# A nanobody against actinorhodin polyketide synthase

The starting design was a 125-residue nanobody modelled against a sequence from actinorhodin polyketide synthase, an actinomycete protein.

Target: MATILSLDKLLALLSESAGEDESIDYTGDILDMEFEALGYDSLAMFNTVNRVERDYGISVGDDIVANAKTPRLLLAEINERLRAVG

Starting nanobody: QVQLVESGGGVVQPGRSLRLSCAASGSTSSIQNEGWYRQAPGKQRELVASINVGSGATNYADSVKGRFTISRDNSKNTMYLQMNSLKPEDTAVYYCYAVSFPRLSSGKLRISGYWGQGTQVTVSS

Predicted complex (target, then binder):
Amino acid sequence: MATILSLDKLLALLSESAGEDESIDYTGDILDMEFEALGYDSLAMFNTVNRVERDYGISVGDDIVANAKTPRLLLAEINERLRAVG
Amino acid sequence: QVQLVESGGGVVQPGRSLRLSCAASGSTSSIQNEGWYRQAPGKQRELVASINVGSGATNYADSVKGRFTISRDNSKNTMYLQMNSLKPEDTAVYYCYAVSFPRLSSGKLRISGYWGQGTQVTVSS
């Protein structure tokens, strides 16, 4: 029953939260690029986190956007919570 | 598909200036964001400055605001970081990066992240 959020799924949620309705793919070393560097603003980040909390039934806290600024850090925080629920 | 070549690093005394350059080549038409990271020995890589290629909007780390200026020459696909009033804590390897959003032949949108090789900046008395 271990559910994990993949980078592809996170990017899809980010794209939807920033107003894009397309499936998304990635290449290159983006795991340690900050979301600001990738071009995502704080509104897109908050909407994405709220979507994850709603869809997966978890709480990650309001400060996660300020503290987990890269895909690697954010995935680690979210997946830690997902494992705890399972 | 995108190559980034950095230049302009060196050894300087505190209070002096350097200008870094990052020339992009290859499939550059889809680049939307560029900027600079730095990494000092034993520390995590830190976002220093970013620029949106289309709008020209810039952002800076608090530690460099007022001292560093990022800019881009769109005709040359070259980004610059003007570093004034350098301090010993600015000593690091500086990496340029680019993020592009090409549309693939399949129709999917792709996020592609690219890094330069790094250029050393050393500020010491």
């Amino acid at each position: 029953m271990a559910t994990i959020l993949s980078l592809d799924k996170l990017l899809a949620l980010l794209s939807e939260s920033a107003g894009e309705d397309e499936s998304i793919d990635y290449t290159g070393d983006i795991l340690d690029m900050e979301f600001e560097a990738l071009g995502y603003d704080s509104l897109a980040m908050f909407n994405t986190v709220n979507r994850v909390e709603r869809d997966y039934g978890i709480s990650v806290g309001d400060d996660i956007v300020a503290n987990a600024k890269t895909p690697r850090l954010l995935l680690a925080e979210i997946n830690e919570r997902l494992r705890a629920v399972g | 598909q995108v190559q980034l070549v950095e230049s302009g690093g060196g050894v300087v005394q505190p209070g002096r200036s350097l200008r870094l350059s990052c020339a992009a080549s290859g499939s550059t038409s889809s680049i939307q964001n560029e900027g600079w990271y730095r990494q000092a020995p034993g520390k995590q890589r830190e976002l220093v400055a970013s620029i949106n290629v289309g709008s020209g909007a810039t952002n800076y780390a608090d530690s460099v605001k007022g001292r560093f200026t990022i800019s881009r020459d769109n005709s040359k696909n070259t980004m610059y970081l003007q570093m004034n009033s350098l301090k010993p804590e600015d000593t690091a390897v500086y990496y340029c990066y680019a993020v592009s959003f090409p549309r693939l032949s399949s129709g999917k949108l792709r996020i592609s992240g690219y890094w330069g090789q790094g250029t050393q900046v050393t500020v010491s008395s």

All structures were computed, so every effect on binding is a prediction rather than a measurement. Residues are numbered sequentially along each chain, without an antibody numbering scheme.

The nanobody's CDR3 ran alongside a target strand, with L109, I111 and G113 forming backbone hydrogen bonds to the target's D25 and T27. Nearby, the target's M33, E34, E36, A37 and L38 lay against a face formed by the binder's Y37, L47, N59, Y97, V99 and W115. This design was the first template, the running best on which substitutions were made and against which they were judged.

## Trial 1: R110S

R110S, in CDR3, was predicted to strengthen binding. Arginine had lain along the target's D25, Y26 and T27 and formed a salt bridge with D25, whereas serine only brushed I24 and D25. The binder's N33 gained contact with the target's L38. The salt bridge was evidently dispensable, perhaps because an exposed ion pair barely repays the cost of immobilizing a long side chain. This variant became the template.

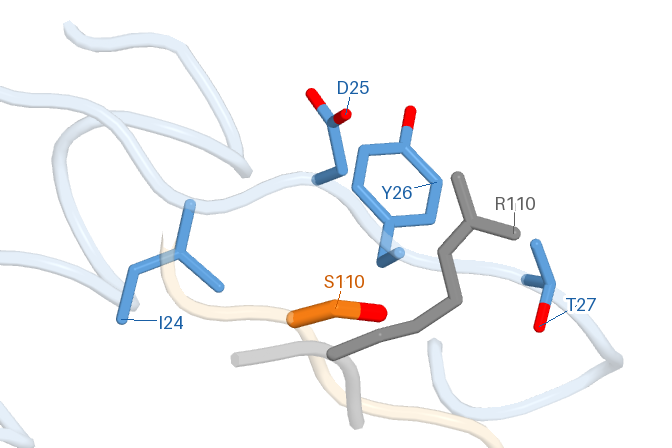
R110S, with the old side chain in gray, the new one in orange and target residues I24, D25, Y26 and T27 in blue. Each close-up shows one of several predicted models, with close polar atoms joined by dashes; the text counts only contacts that most of the models share.

## Trial 2: V99N

Predicted binding weakened sharply with V99N. This CDR3 valine had rested against the target's M33 and L38, and with asparagine the complex could not be modelled reliably. A polar amide was probably a poor partner for these nonpolar side chains.

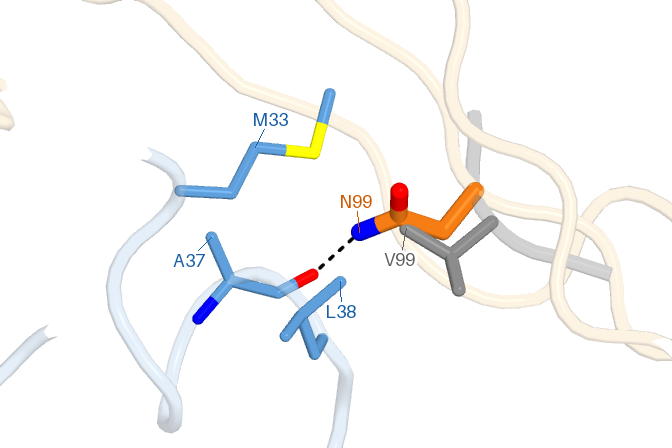
V99N beside target residues M33, A37 and L38.

## Trial 3: P102D

P102D left predicted binding essentially unchanged. Neither proline nor aspartate made lasting contact with the target from this CDR3 position. A hydrogen bond appeared between the binder's N59 and the target's E36, but brought no evident benefit, and proline was retained.

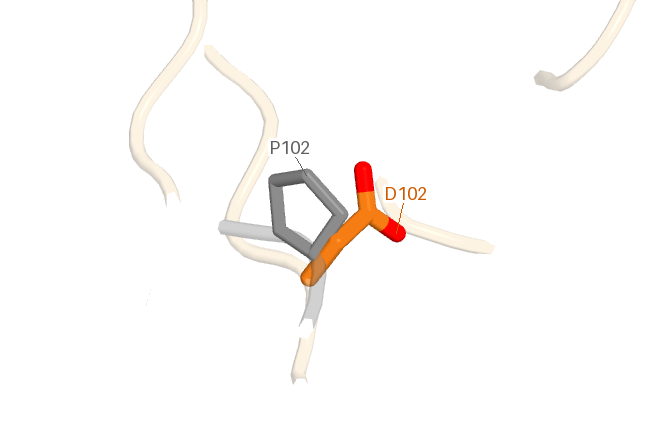
P102D, with no target residue near enough to be shown.

## Trial 4: Y97V/S112Y

The CDR3 pair Y97V/S112Y was predicted to weaken binding greatly. Y97 had covered the target's M33 and A37 and hydrogen-bonded to the A37 backbone, but valine reached only M33. At position 112, tyrosine replaced serine's hydrogen bond to the target's T27 with simple packing. The binder's K108 also left the target's I24. Either substitution could have been responsible.

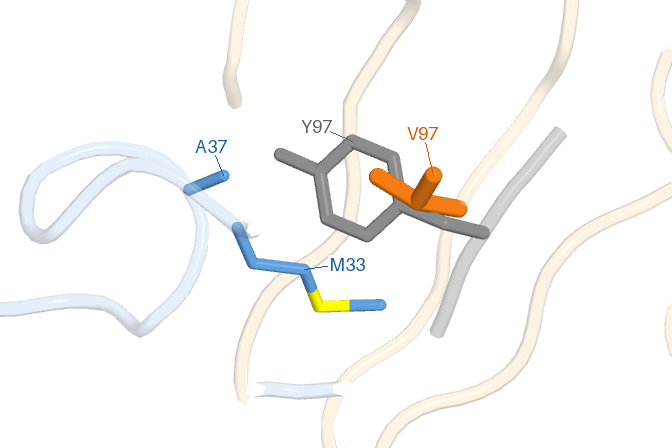
Y97V beside target residues M33 and A37.

## Trial 5: G113V

With G113V, the models predicted stronger binding. Valine preserved glycine's backbone hydrogen bond to the target's T27 and added a side chain against I30 and M33, plausibly filling a hydrophobic space beside the paired strands. Elsewhere, the binder's N33 and N59 gained hydrogen bonds to the target's A37 and E36, while W115 lost its bond to D29. The template now carried R110S/G113V.

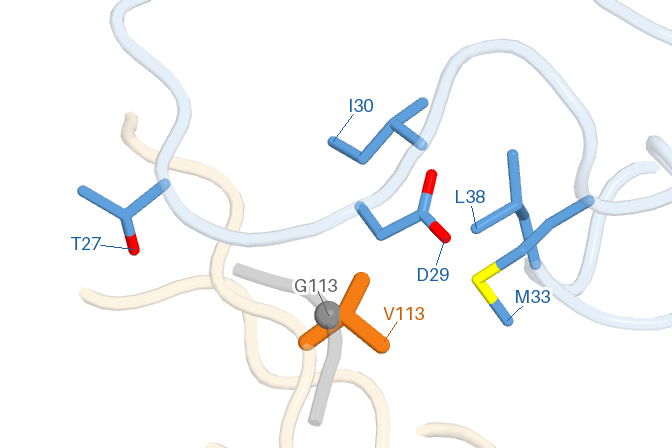
G113V among target residues T27, D29, I30, M33 and L38.

## Trial 6: R103K

R103K made no appreciable difference to predicted binding. The CDR3 arginine had hydrogen-bonded to the backbone of the target's S17, while lysine found no consistent partner. The binder's I111 also lost contact with the target's I30. Neither loss seemed costly here, and the template kept arginine.

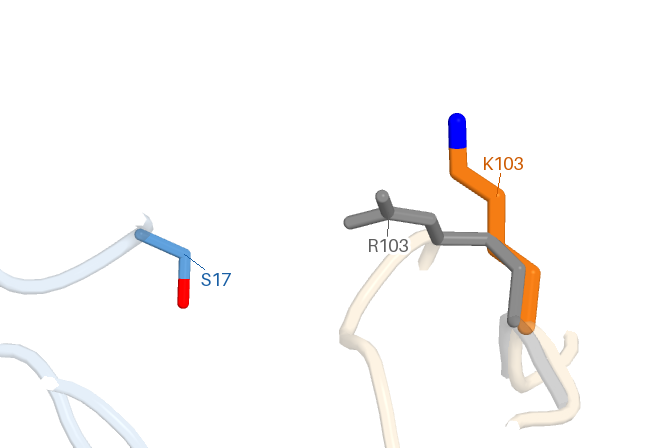
R103K near target residue S17.

## Trial 7: F101R/G107K

Together, F101R/G107K in CDR3 were predicted to strengthen binding. Phenylalanine had leaned on the target's Y40, and arginine instead hydrogen-bonded to both Y40 and the L38 backbone. Lysine grazed the target's E22 and S23, where glycine had made no lasting contact. The binder's K108 lost its contacts with S23 and I24, and N33 its bond to A37.

Added positive charge may have suited this acidic target, although the two contributions could not be separated. Both substitutions joined the template.

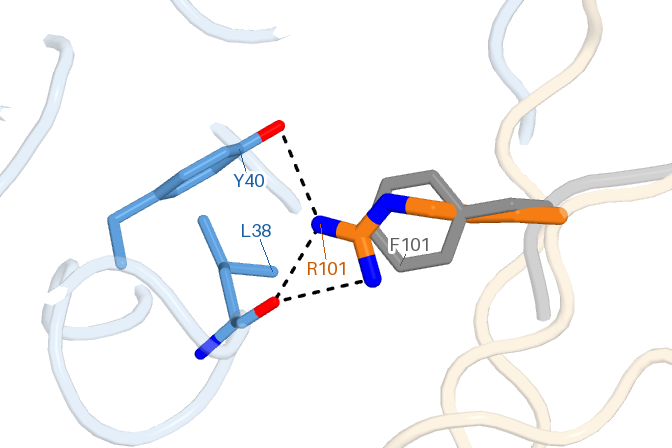
F101R beside target residues L38 and Y40.

## Trial 8: I111H

A large weakening of binding was predicted for I111H. This CDR3 isoleucine had nestled among the target's L11, I24 and I30 while its backbone paired with D25 and T27. Histidine gave up all of these to contact and hydrogen-bond to Y40, and the binder's R101 lost its bonds to L38 and Y40. New hydrogen bonds from the binder's Q32 and N33 did not compensate. The polar ring probably fitted the aliphatic pocket poorly, disturbing the strand pairing.

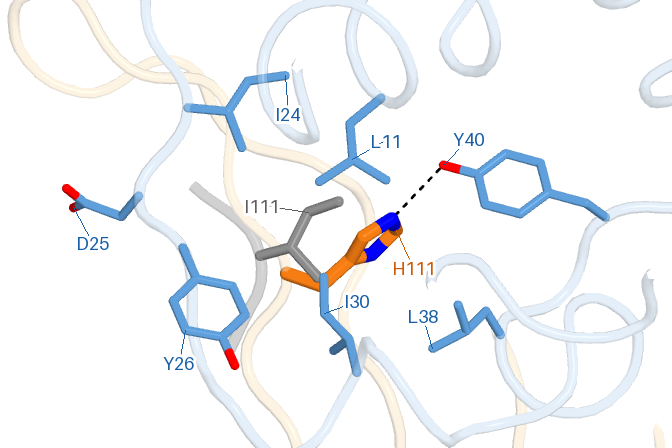
I111H among target residues including L11, I24, I30 and Y40.

## Trial 9: L109M/I111H

L109M/I111H was also predicted to weaken binding severely. Methionine kept the CDR3 backbone bond to the target's D25 and the contact with I24, but lost leucine's contacts with S17 and A18. H111 again abandoned the pocket for the target's Y40. Since I111H alone had produced a large predicted loss, little could be concluded about methionine.

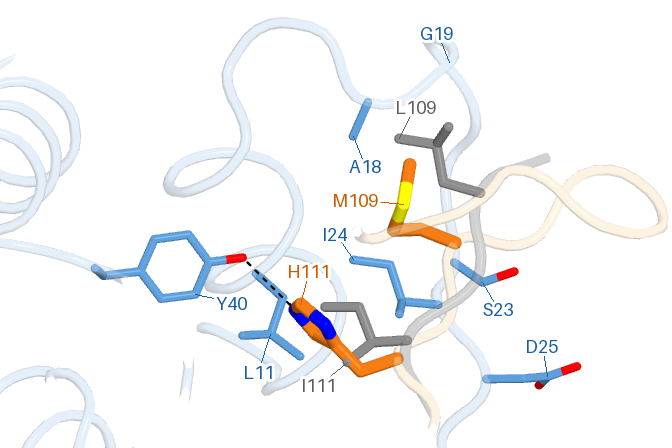
L109M/I111H near target residues including L11, A18, I24, D25 and Y40.

## Trial 10: N33Y

In CDR1, N33Y weakened predicted binding substantially. Tyrosine retained asparagine's contact with the target's L38 and extended to G39. However, the binder's R101 lost its bond to the L38 backbone, L109 left the target's A18, and I111 left L11. The bulky ring may have nudged CDR3 out of its preferred position.

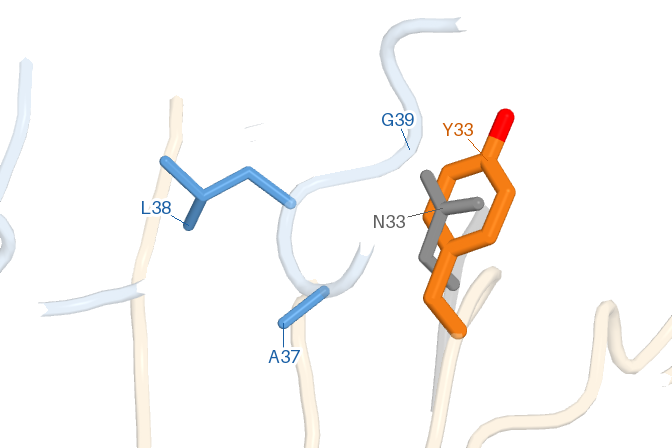
N33Y beside target residues A37, L38 and G39.

## Trial 11: V99N/S110R

Binding was predicted to be far weaker with V99N/S110R. Asparagine exchanged valine's packing against the target's L38 for a hydrogen bond to its backbone. The restored arginine only grazed D25, without its original salt bridge, and the binder's I111 lost the target's L11 and I30. The result agreed with trials 1 and 2, which had separately favored serine at 110 and valine at 99.

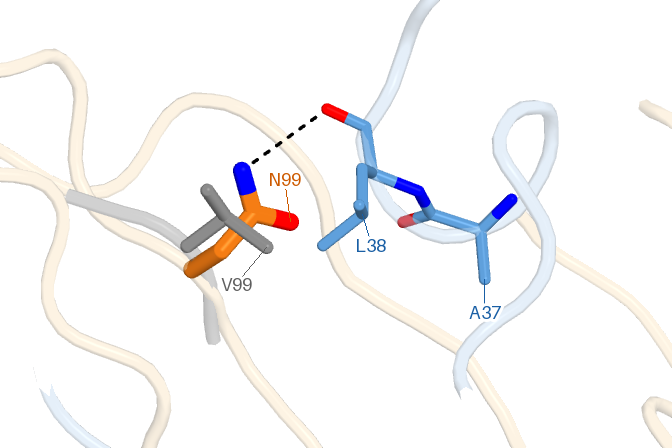
V99N beside target residues A37 and L38.

## Trial 12: Y97V/I111L

Y97V/I111L was predicted to weaken binding. V97 scarcely reached the target's M33 and lost tyrosine's contacts with A37. L111 maintained the backbone pairing and the contact with the target's I24, but touched Y26 in place of L11 and I30. The binder's V113 lost its backbone bond to T27. A new salt bridge from R101 to the target's E20 did not offset these changes, and neither substitution could be singled out.

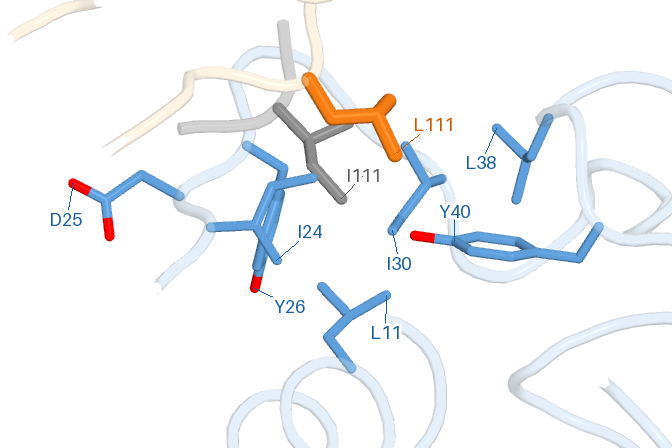
I111L among target residues including L11, I24, Y26 and I30.

## Trial 13: K107G/V113A

Predicted binding became much weaker with K107G/V113A. Glycine merely skimmed the target's D21, where lysine had brushed E22 and S23. Alanine kept the backbone bond to T27 but no longer reached I30 or M33, and the binder's R101 lost its bonds to L38 and Y40. The lost hydrophobic packing was consistent with trial 5, though removing lysine may also have mattered.

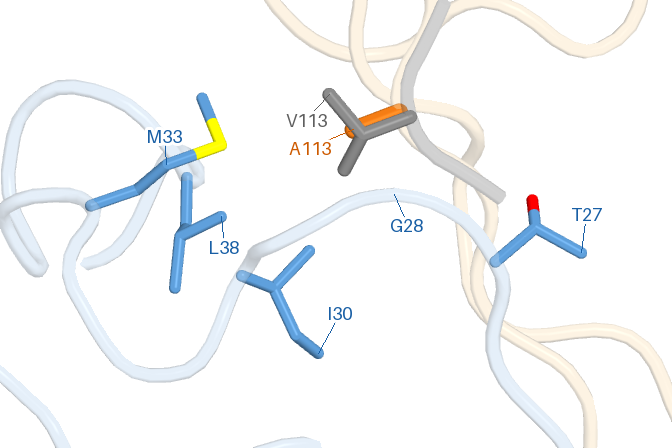
V113A among target residues including T27, I30 and M33.

## Trial 14: N59Q

N59Q, in CDR2, had little predicted effect on binding. Both amides made only glancing contact with the target's E36, so the extra methylene apparently offered nothing. The template kept asparagine.

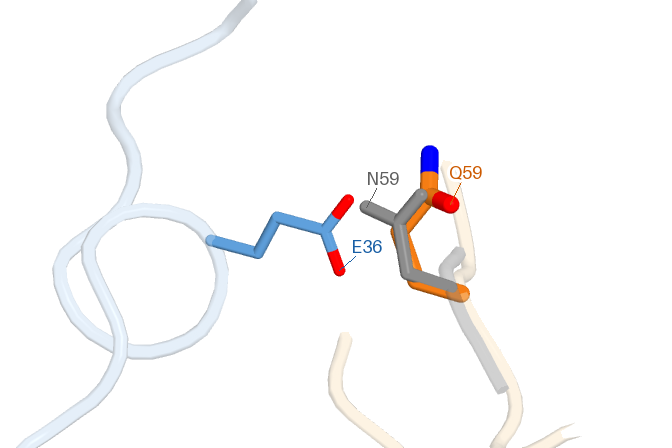
N59Q near target residue E36.

## Trial 15: S106A

Predicted binding held steady with S106A. Serine and alanine both just grazed the target's E22, suggesting that this CDR3 hydroxyl contributed little. The neighboring K107 gained a salt bridge to the target's D21 without evident advantage, and serine stayed.

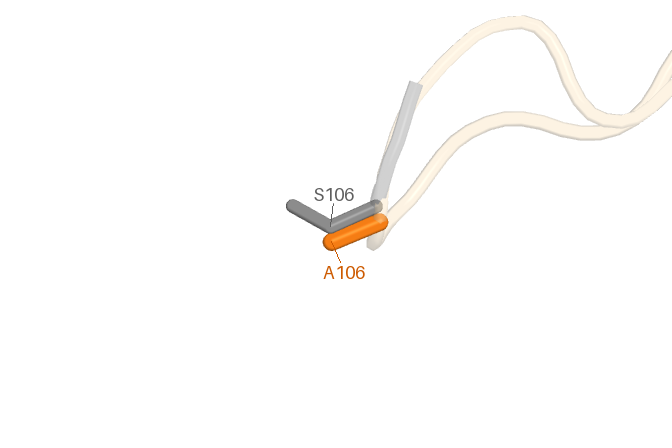
S106A, with no target residue within drawing range.

## Trial 16: Y97W/S112A

The models predicted weaker binding for Y97W/S112A. Tryptophan still covered the target's M33 and A37 but lacked tyrosine's hydrogen bond to the A37 backbone. Alanine could not reproduce serine's bond to T27, and the binder's Y37 lost its packing against A37. Each substitution removed a hydrogen bond, leaving their shares of the loss unresolved.

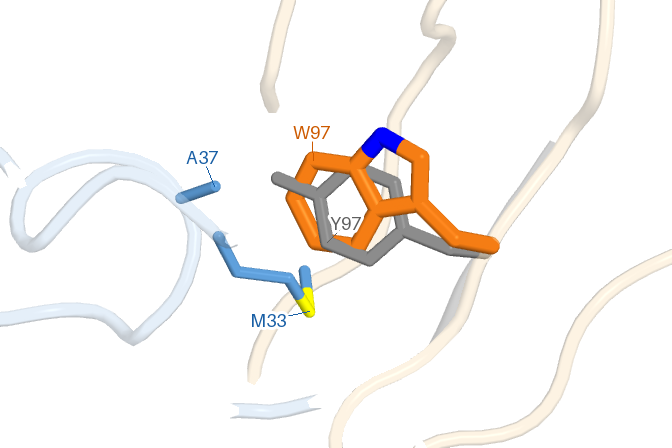
Y97W beside target residues M33 and A37.

## Trial 17: Y97R

Y97R was predicted to weaken binding drastically. No dependable arrangement of the complex emerged, so arginine's contacts were unknown. A flexible, charged side chain was presumably ill suited to the nonpolar patch that tyrosine had covered on the target's M33 and A37.

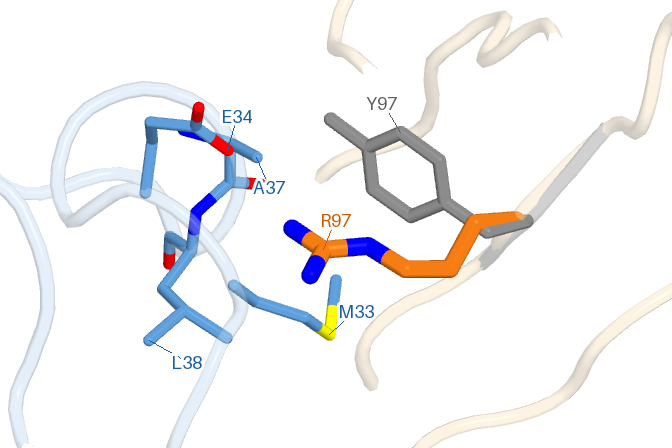
Y97R laid onto the template's pose, near target residues M33, E34, A37 and L38.

## Trial 18: Y97H

For Y97H, the prediction was much weaker binding. Histidine still touched the target's M33 and A37 but made no hydrogen bond to the A37 backbone. The binder's L109, I111 and V113 also lost contact with the target's A18, L11 and I30, respectively. Every replacement for Y97 that could be placed had lacked that bond, suggesting that tyrosine's reach and hydroxyl mattered along with its ring.

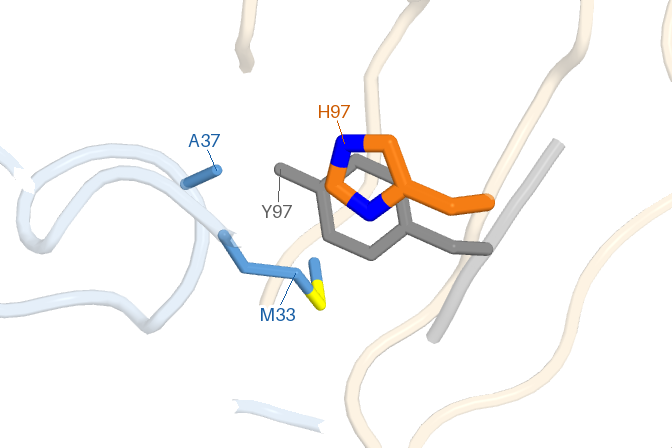
Y97H beside target residues M33 and A37.

## Trial 19: S106Y

S106Y neither strengthened nor weakened predicted binding appreciably. Like serine, tyrosine hardly met the target's E22, although the binder's L109 lost contact with A18. Tolerance of both alanine and tyrosine suggested that position 106 faced mostly solvent. The template was unchanged.

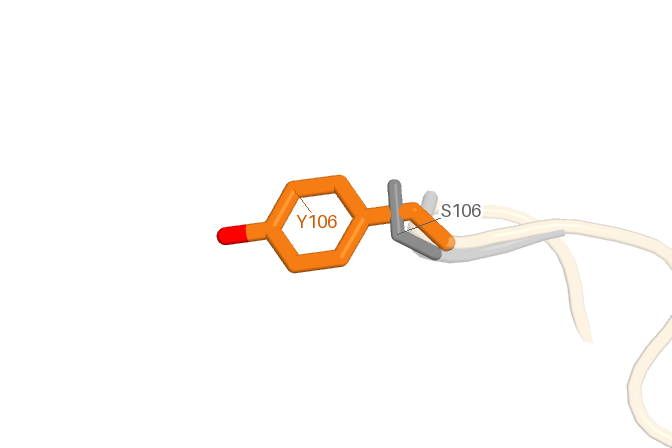
S106Y, with no target residue close enough to appear.

## The resulting design

The best design came from trial 7 and carried F101R/G107K/R110S/G113V. It was predicted to bind far more strongly than the starting nanobody, with moderate confidence in the modelled interface.

Final nanobody: QVQLVESGGGVVQPGRSLRLSCAASGSTSSIQNEGWYRQAPGKQRELVASINVGSGATNYADSVKGRFTISRDNSKNTMYLQMNSLKPEDTAVYYCYAVSRPRLSSKKLSISVYWGQGTQVTVSS

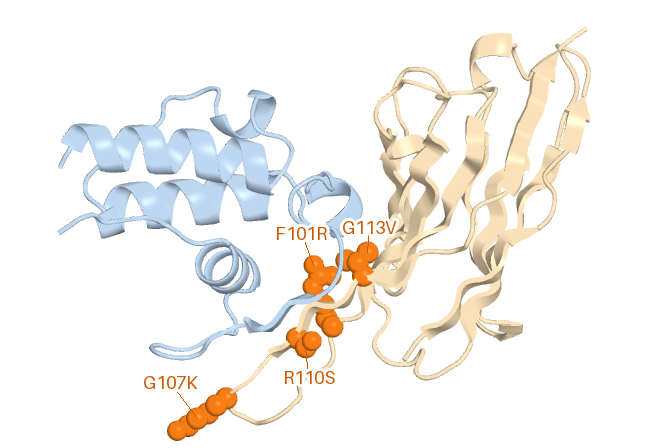
The final complex, with the target in pale blue, the binder in pale orange and the side chains changed from the start as orange spheres.

## What this target wants from a binder

The predictions favored a CDR3 strand paired with the target's D25 and T27 through the backbones of L109, I111 and V113. Its side chains needed to be aliphatic and well fitted, with isoleucine at 111 against the target's L11, I24 and I30, and valine at 113 against I30 and M33. Between these anchors, serine was preferred to arginine at 110, and S112 supplied a hydrogen bond to T27.

On the target's M33, A37 and L38, the models favored tyrosine at binder position 97, combining packing with a hydrogen bond, and nonpolar valine at 99, supported by framework residues Y37 and L47. R101 and K107 were favored as a pair, while positions 59, 102, 103 and 106 tolerated the substitutions tried.

The predictions argued against polar replacements at 99 or 111, a bulky ring at 33, and replacing Y97. New hydrogen bonds or salt bridges at the margins did not make up for disturbing the hydrophobic core of the interface.